# Designing a minibinder against a starvation-inducible DNA-binding protein

A histidine sits in a surface loop of the starvation-inducible DNA-binding protein from Bacteroidota, with a threonine close by on either side. This loop and the neighbouring helices formed the target site for a three-helix minibinder of 63 residues.

Target sequence: MKTNIGINEAGRKAVSDELAKLLADEFILYTKTRNAHWNIEGADFHTVHVFFESQYQQLEEVVDGVAERMRKIGHYAPATLTQFLQLTHLTEKLENGNNSQGYIKELLADHESIIMFLRGNITPFAEKYQDMGSSDYLTQLLETHEEMAWMLRAHLTK

Starting binder sequence: QSISDYSEDEQALMRSIRERQRERRELNGPEDPDERFQRYAAMSDQELLEVIRRQLGRPPPGQ

The two are predicted to dock like this:
């Protein structure tokens, strides 16, 4: 059955391709947040251990939502680690220690990279591809990531 | 405008983007199919920092 939702196949494909990149970024960020949760050390261990857990739980929901948005517009979601690594705009090769400041700075940069991606696609999704539903969805994710980034930034002193 | 006029967060995001650019060049060669990577690769560090500031919803320097 073809997806008949009022958006042509070229538009749905273009939106789907960008959502695949977003899904990869969200999954990499989720994994890096789990890494921070697993490997954190320091005097603030308990507080940030719990904080990182809350954030990867939110990201788990975001990952699922992005993949399901692709399904709703009639496309399969990429679901292999190889595909995610090929698509992601995020790097896993930054130097840091196992302390809260290092993890928080790295994760903050990743959230802000995703925020840039979302802002860059909100208008084109609505105007170029005629997909107001996906544009509105990205707007909701933008607010979510801005909140998560604020919570991370609040841990950085000076 | 000097690089140091941008916040540590903005500079860190730029460095993260530049590191990923190096990684993608290894994967895809000099002609990356992703339009955003091609655009960012063509920018100076200062140009990229301005894009970062604008895309994050911050006012220009000197406001």
């Amino acid at each position: 059955m073809k997806t008949n939702i009022g958006i042509n196949e070229a538009g749905r494909k273009a939106v789907s391709d960008e959502l695949a990149k977003l899904l990869a970024d969200e999954f990499i960020l989720y994994t890096k947040t789990r890494n921070a949760h697993w490997n954190i050390e320091g005097a603030d261990f308990h507080t940030v251990h719990v904080f990182f857990e809350s954030q990867y739980q939110q990201l788990e929901e975001v990952v699922d939502g992005v993949a399901e948005r692709m399904r709703k517009i009639g496309h399969y979601a990429p679901a292999t680690l190889t595909q995610f690594l090929q698509l992601t705009h995020l790097t896993e090769k930054l130097e840091n220690g196992n302390n809260s400041q290092g993890y928080i700075k790295e994760l903050l940069a990743d959230h802000e990279s995703i925020i840039m991606f979302l802002r860059g696609n909100i208008t084109p999704f609505a105007e170029k591809y005629q997909d107001m539903g996906s544009s509105d969805y990205l707007t909701q994710l933008l607010e979510t990531h801005e909140e998560m980034a604020w919570m991370l930034r609040a841990h950085l002193t000076k | 405008q000097s690089i140091s006029d941008y916040s540590e967060d903005e500079q860190a995001l730029m460095r993260s983007i530049r590191e990923r650019q190096r990684e993608r060049r290894e994967l895809n060669g000099p002609e990356d199919p992703d339009e955003r990577f091609q655009r960012y690769a063509a920018m100076s560090d200062q140009e990229l920092l301005e894009v970062i500031r604008r895309q994050l919803g911050r006012p220009p320097p000197g406001q």

In the starting model, the binder's first helix lay along the target loop around His89, and its third helix met the target helix bearing Glu112 and Met116. Each variant carried substitutions in the binder and was compared with the template, the best design up to that point. All structures and effects on binding were computed from predictions of the interface, and none was measured.

## 1. R20H

As a variant of the template, R20H was predicted to be a far weaker binder. Arg20, in the binder's first helix, had hydrogen-bonded to the backbone of target Leu85, Thr88 and Leu90 while lying along the loop from Thr88 to Thr91. Histidine is shorter and has fewer donors, so it probably could not bridge those backbone groups. The variant could not be placed reliably on the target.

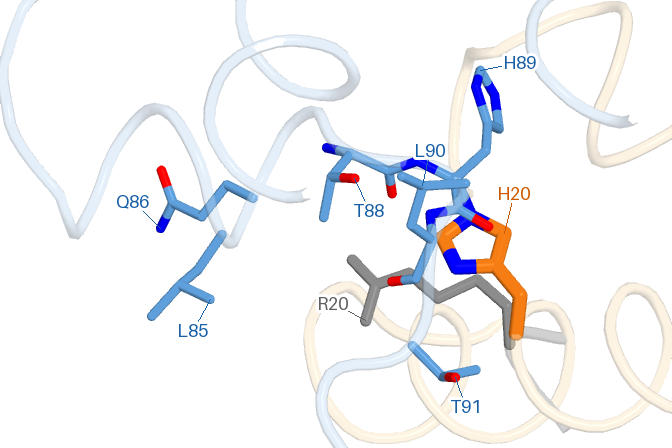
R20H beside target Leu85, Thr88, His89, Leu90 and Thr91, with the old side chain gray, the new one orange and target residues blue. Each close-up shows one of several predicted models, with close polar atoms joined by dashes; some don't hold up in repeat predictions, and the text doesn't count them.

## 2. D9S, R20Q, E23K and R36K

One would expect this variant to bind much more weakly than the template, and its position was uncertain. Besides replacing Arg20, it removed the side chains that had formed a salt bridge with target Arg153 (Asp9), hydrogen-bonded to Thr91 (Glu23) and touched Phe117 (Arg36). Losing Arg20 could have been enough, given the previous result.

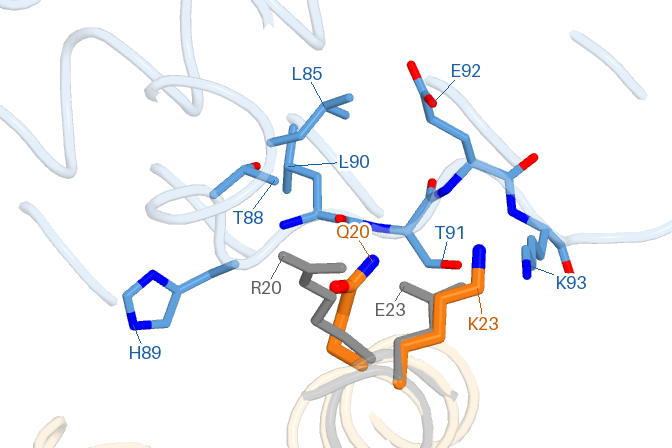
R20Q and E23K, laid onto the template's pose, near target Thr88, His89, Leu90 and Thr91.

## 3. L13E, S16N, D34R and F37S

The computed verdict on this combination was a much worse binder, with no dependable placement. Binder Leu13 had rested against target Ala109, Glu112, Ser113 and Met116, whereas Ser16 only grazed the target. Asp34, in a binder loop, had paired with target Lys21, and Phe37 had leaned on His89. The substitutions may have set like charges against Glu112 and Lys21 while stripping away nonpolar contact.

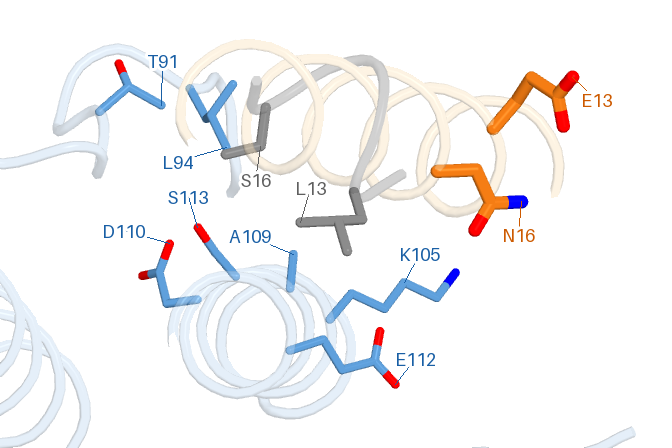
L13E and S16N, laid onto the template's pose, near target Thr91, Ala109, Asp110 and Glu112.

## 4. E19D, L27S, D34A and Q55L

In this variant, predicted recognition of the target was far poorer, and no reliable complex emerged. Binder Glu19 had touched target Thr91, Leu27 had brushed Leu85, and Gln55 had met Met116 and Arg119. Alanine at position 34 could keep neither the salt bridge to target Lys21 nor the hydrogen bond to His89, one plausible cause among several.

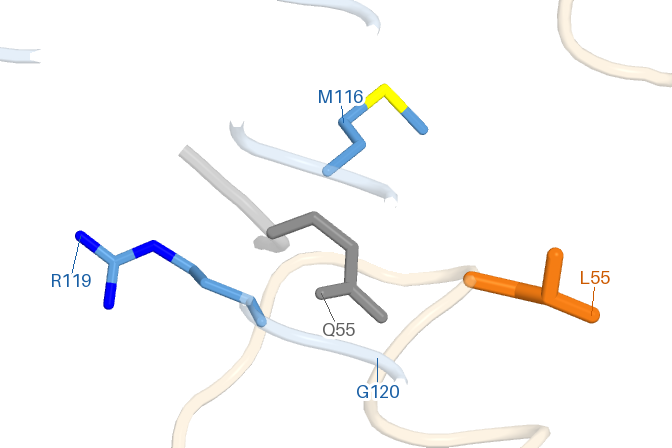
Q55L, laid onto the template's pose, near target Met116, Arg119 and Gly120.

## 5. I17Y

I17Y was predicted to be a weaker binder than the template. Ile17, in the binder's first helix, had made only glancing contact with target Met116. A tyrosine ring may have been too bulky there, although the variant's placement was too uncertain to show this.

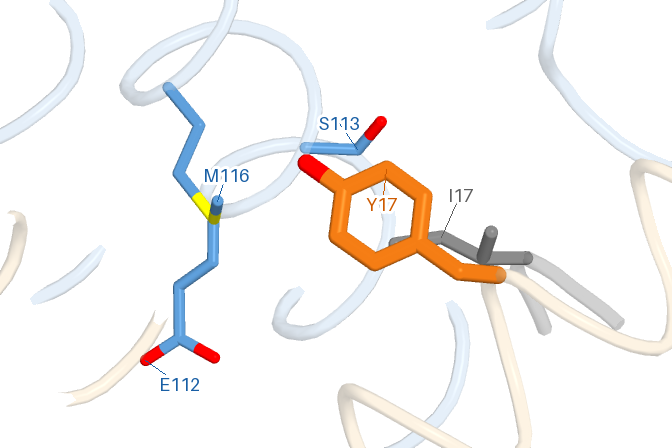
I17Y beside target Glu112, Ser113 and Met116.

## 6. N28F

One would expect the N28F variant to bind more tightly than the template. Asn28, in the binder's first helix, had no steady contact, whereas phenylalanine lay against target Gln86. A flat ring can cover the methylene groups and amide of a glutamine, which probably extended the interface. This variant became the template.

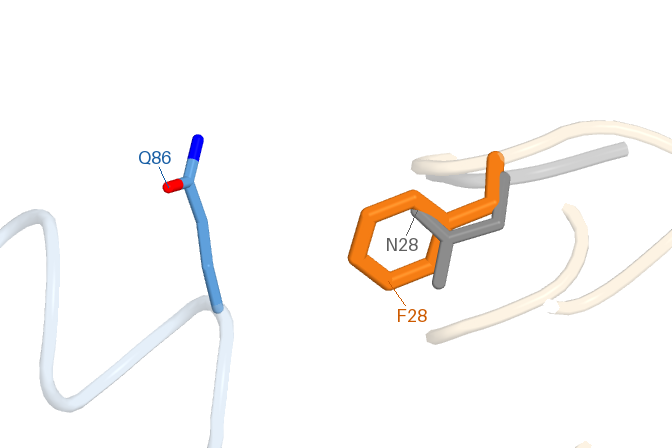
N28F beside target Gln86.

## 7. E8D, E23L and R24Y

This set was computed to be a much worse binder and had no trustworthy position. Binder Glu8 had no steady partner, but Glu23 had hydrogen-bonded to target Thr91, and Arg24 to the backbone of Gln86 and Thr88. Leucine's side chain cannot hydrogen-bond, and tyrosine was probably a poor stand-in for a flexible donor such as arginine.

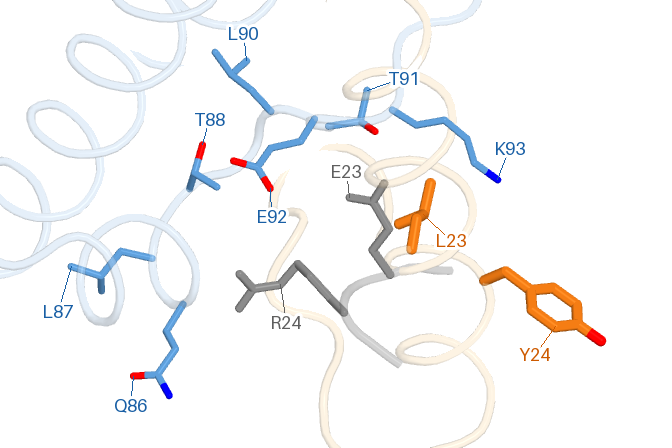
R24Y and E23L, laid onto the template's pose, near target Gln86, Thr88 and Thr91.

## 8. D9L, L13Q, Q55A and R58L

With these substitutions, modelled recognition was far poorer and the placement unreliable. Binder Asp9 and Arg58 had formed salt bridges with target Arg153 and Glu112, respectively, and leucines could form neither. Contact between Leu13 and target Glu112 and Ser113, and between Gln55 and Met116, may also have suffered.

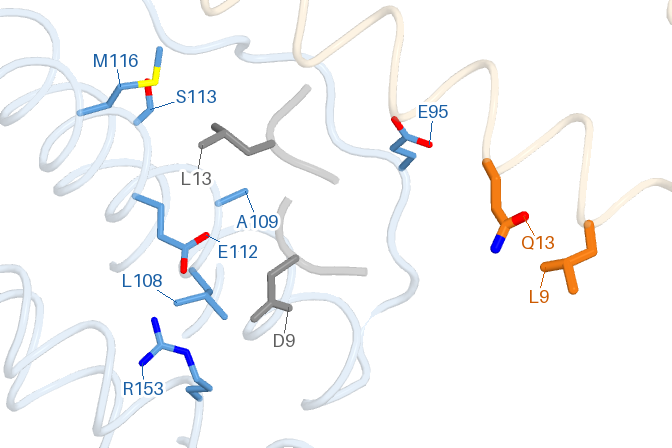
L13Q and D9L, laid onto the template's pose, near target Ala109, Glu112, Ser113 and Arg153.

## 9. E19F, R24S, R36S and F37Y

This variant was predicted to be a far weaker binder, without a settled position. In the template, binder Glu19 had formed a salt bridge with target Lys93, which phenylalanine could not do. Serine was probably too short to replace the backbone hydrogen bonds of Arg24. The binder's contacts with target Phe117 (Arg36) and His89 (Phe37) were also put at risk, so no single cause could be assigned.

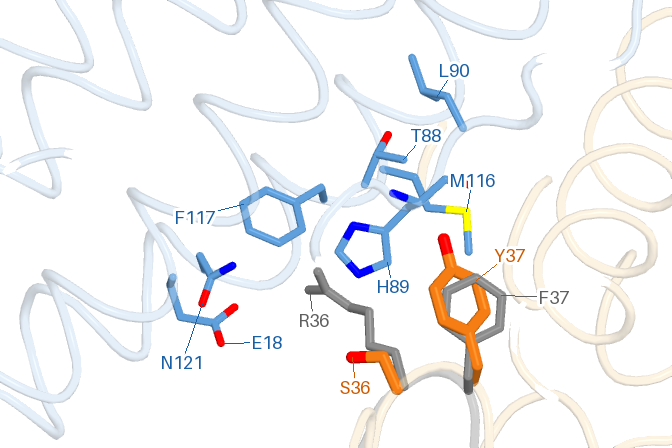
R36S and F37Y, laid onto the template's pose, near target His89, Met116 and Phe117.

## 10. R36Q

One would expect R36Q to bind about as tightly as the template, which was retained. Arg36, in the binder's second helix, had rested against target Phe117, while glutamine only skimmed Phe117 and His89. Neither the charge nor the closer contact appeared to matter much.

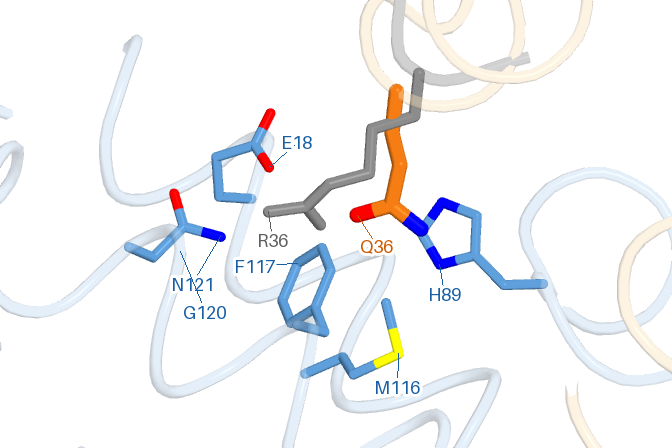
R36Q beside target His89 and Phe117.

## 11. D9W, L13S, E19Q and R24Y

The prediction for this combination was a much worse binder, with an uncertain placement. It removed the acidic partners of target Arg153 and Lys93, shrank binder Leu13 beside Glu112 and Ser113, and replaced Arg24, which had bonded to the target backbone. Any of these losses could have contributed.

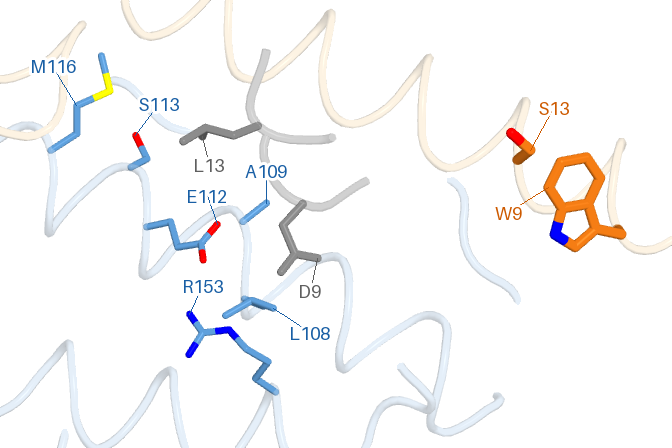
D9W and L13S, laid onto the template's pose, near target Glu112, Ser113 and Arg153.

## 12. S16R, F37M, R39A and Q55D

In this variant, predicted recognition was better, and it became the template. Ser16, in the binder's first helix, had scarcely reached target Thr91 and Asp110. Arginine hydrogen-bonded to the Thr91 backbone and formed salt bridges with Glu106 and Asp110, despite the like charge of target Lys32 nearby.

Binder Met37 kept the contact with target His89, Asp55 kept those with Met116 and Arg119, and position 39 still had no steady partner. Binder Leu56 gained contact with Met116, while Asp9 lost its bridge to Arg153. Arg16 offered the most visible explanation, but it was never tested alone.

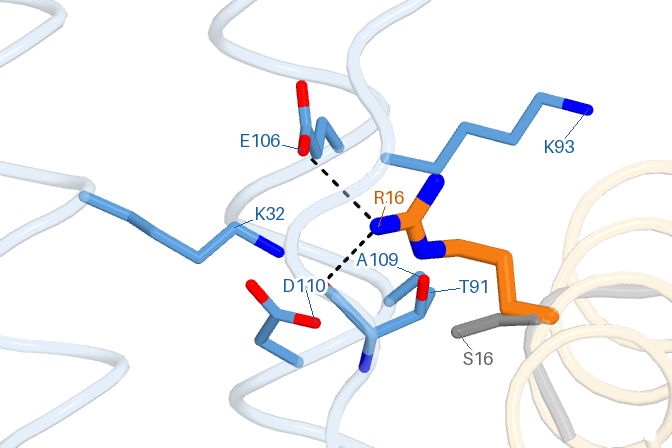
S16R beside target Lys32, Thr91, Glu106 and Asp110.

## 13. V51A

As a variant of the template, V51A was predicted to be a weaker binder. Both side chains, in the binder's third helix, only grazed target Met116. Binder Leu56 lost its contact with Met116, but Tyr40 gained one, and Asp34 settled against target His89. These mixed shifts did not clearly explain the result.

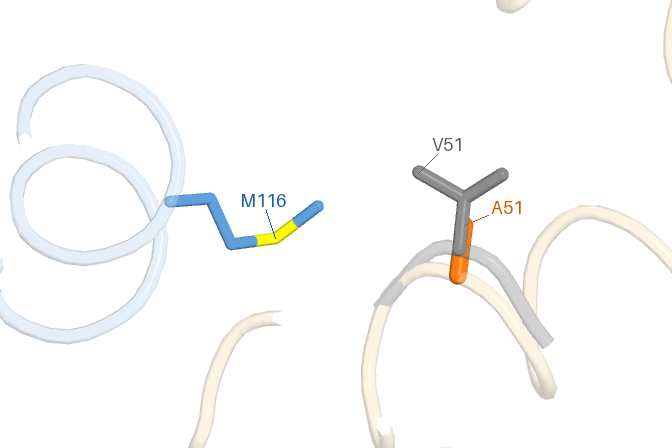
V51A beside target Met116.

## 14. R16I, R20N, E23D and L27P

One would expect this variant to bind much more weakly, and it could not be positioned reliably. It removed the charge of binder Arg16 from beside target Glu106 and Asp110, and shortened Arg20 and Glu23, both hydrogen-bonding partners of the target loop. Proline in place of Leu27, near target Leu85, may also have distorted the first helix.

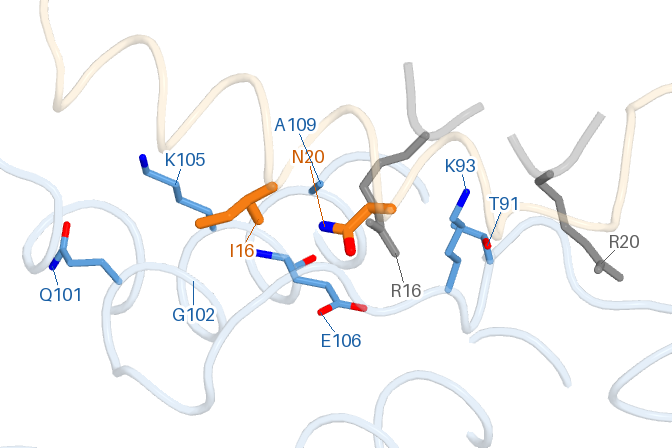
R16I and R20N, laid onto the template's pose, near target Thr91, Lys93 and Glu106.

## 15. I17V, R24E and D34K

This set was computed to be a much worse binder, again with no dependable placement. Binder Ile17, which by now lay against target Met116, was shortened. The two charge reversals seemed likelier causes: Glu24 could not donate hydrogen bonds to the backbone of target Gln86 and Thr88, and Lys34 would repel target Lys21.

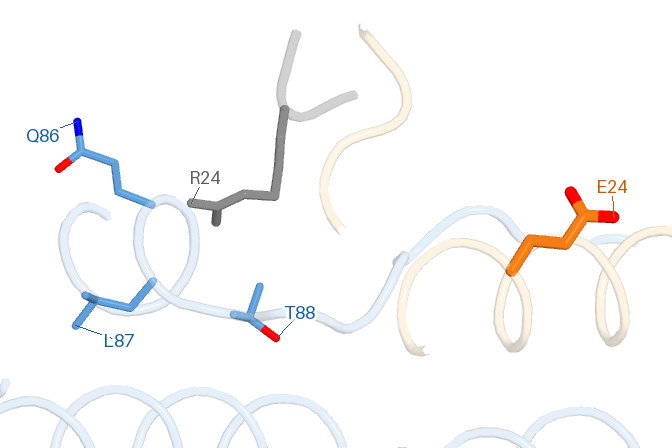
R24E, laid onto the template's pose, near target Gln86, Leu87 and Thr88.

## 16. E23L, L56D and G57D

Here, modelled recognition was far poorer and the complex uncertain. Binder Leu56 had nestled against target Glu112, Ile115 and Met116, where aspartate would probably meet both nonpolar surface and a like charge. The variant also gave up the side chain that bonded to target Thr91 and enlarged Gly57, a loop residue just within reach of target Arg119.

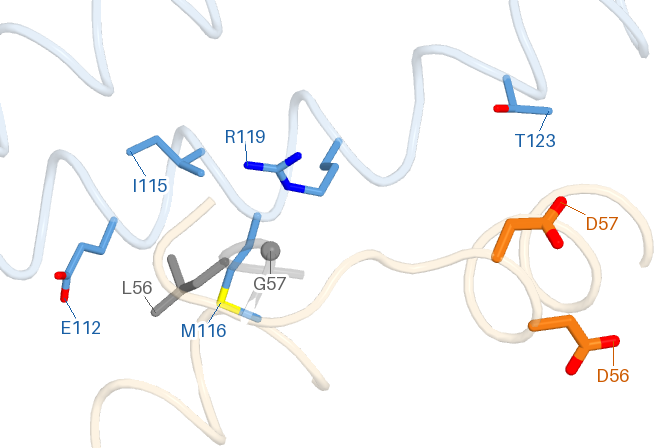
L56D and G57D, laid onto the template's pose, near target Glu112, Ile115, Met116 and Arg119.

## 17. E10D, Q46I and V51A

This variant was predicted to be a stronger binder and became the template. Binder positions 10 and 46 had no steady target contact before or after, Ala51 only grazed target Met116, and Ile17 lost its contact with that methionine. The contacts did not explain the gain. Since V51A alone had been unfavorable, its effect may have depended on the accompanying substitutions, or been outweighed by them.

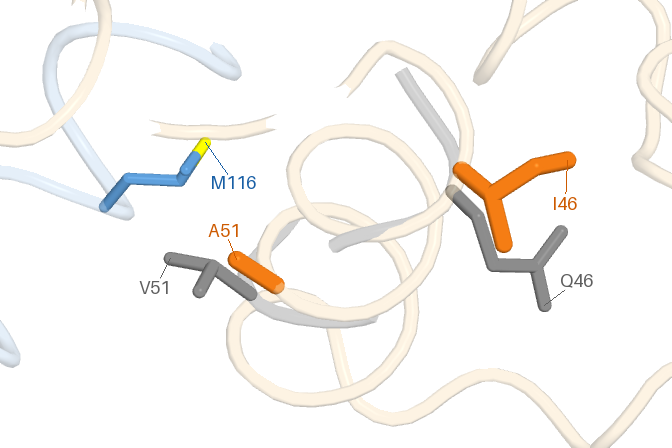
V51A and Q46I, shown with target Met116.

## The final design

The last variant was the best overall. It carried E10D, S16R, N28F, F37M, R39A, Q46I, V51A and Q55D, and was predicted to bind far better than the starting design, with a confidently modelled interface.

Final binder sequence: QSISDYSEDDQALMRRIRERQRERRELFGPEDPDERMQAYAAMSDIELLEAIRRDLGRPPPGQ

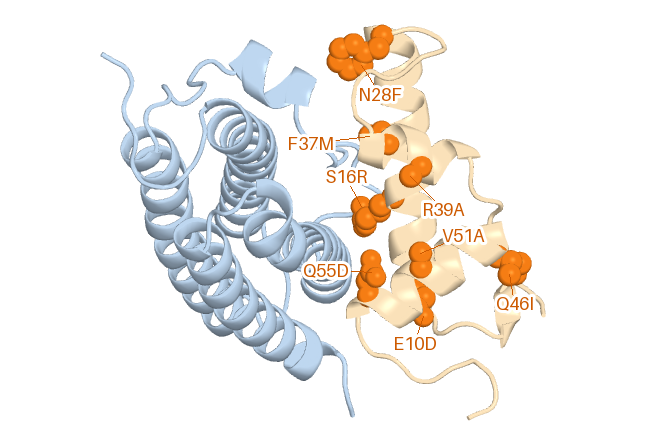
The final complex, with the target pale blue, the binder pale orange and side chains that differ from the start as orange spheres.

## What this target wants from a binder

The predictions favored long, polar side chains along the target's His89 loop. The clearest case was binder Arg20, which bonded to the loop backbone and could not be exchanged for histidine. Arg24 made similar bonds, while Glu23 met target Thr91 and Glu19 met Lys93, although these three were only changed in combinations.

Complementary charges were retained around the site: binder Asp34 against target Lys21, Asp9 against Arg153, and Arg58 against Glu112. Binder Arg16 also belonged to a favored combination, but in the final model it touched target Thr91 and Glu106 without its earlier salt bridges.

Nonpolar contact came from binder Leu13, Ile52 and Leu56 on the target helix spanning Ala109 to Met116, and from methionine or phenylalanine at position 37 against His89. Phe28, against target Gln86, was the only substitution predicted to improve binding on its own, and position 36 tolerated glutamine.

The predictions argued against tyrosine at position 17 and, less directly, against shortening the side chains that reached the target loop, reversing charges at positions 24 and 34, or replacing Leu13 and Leu56 with polar residues.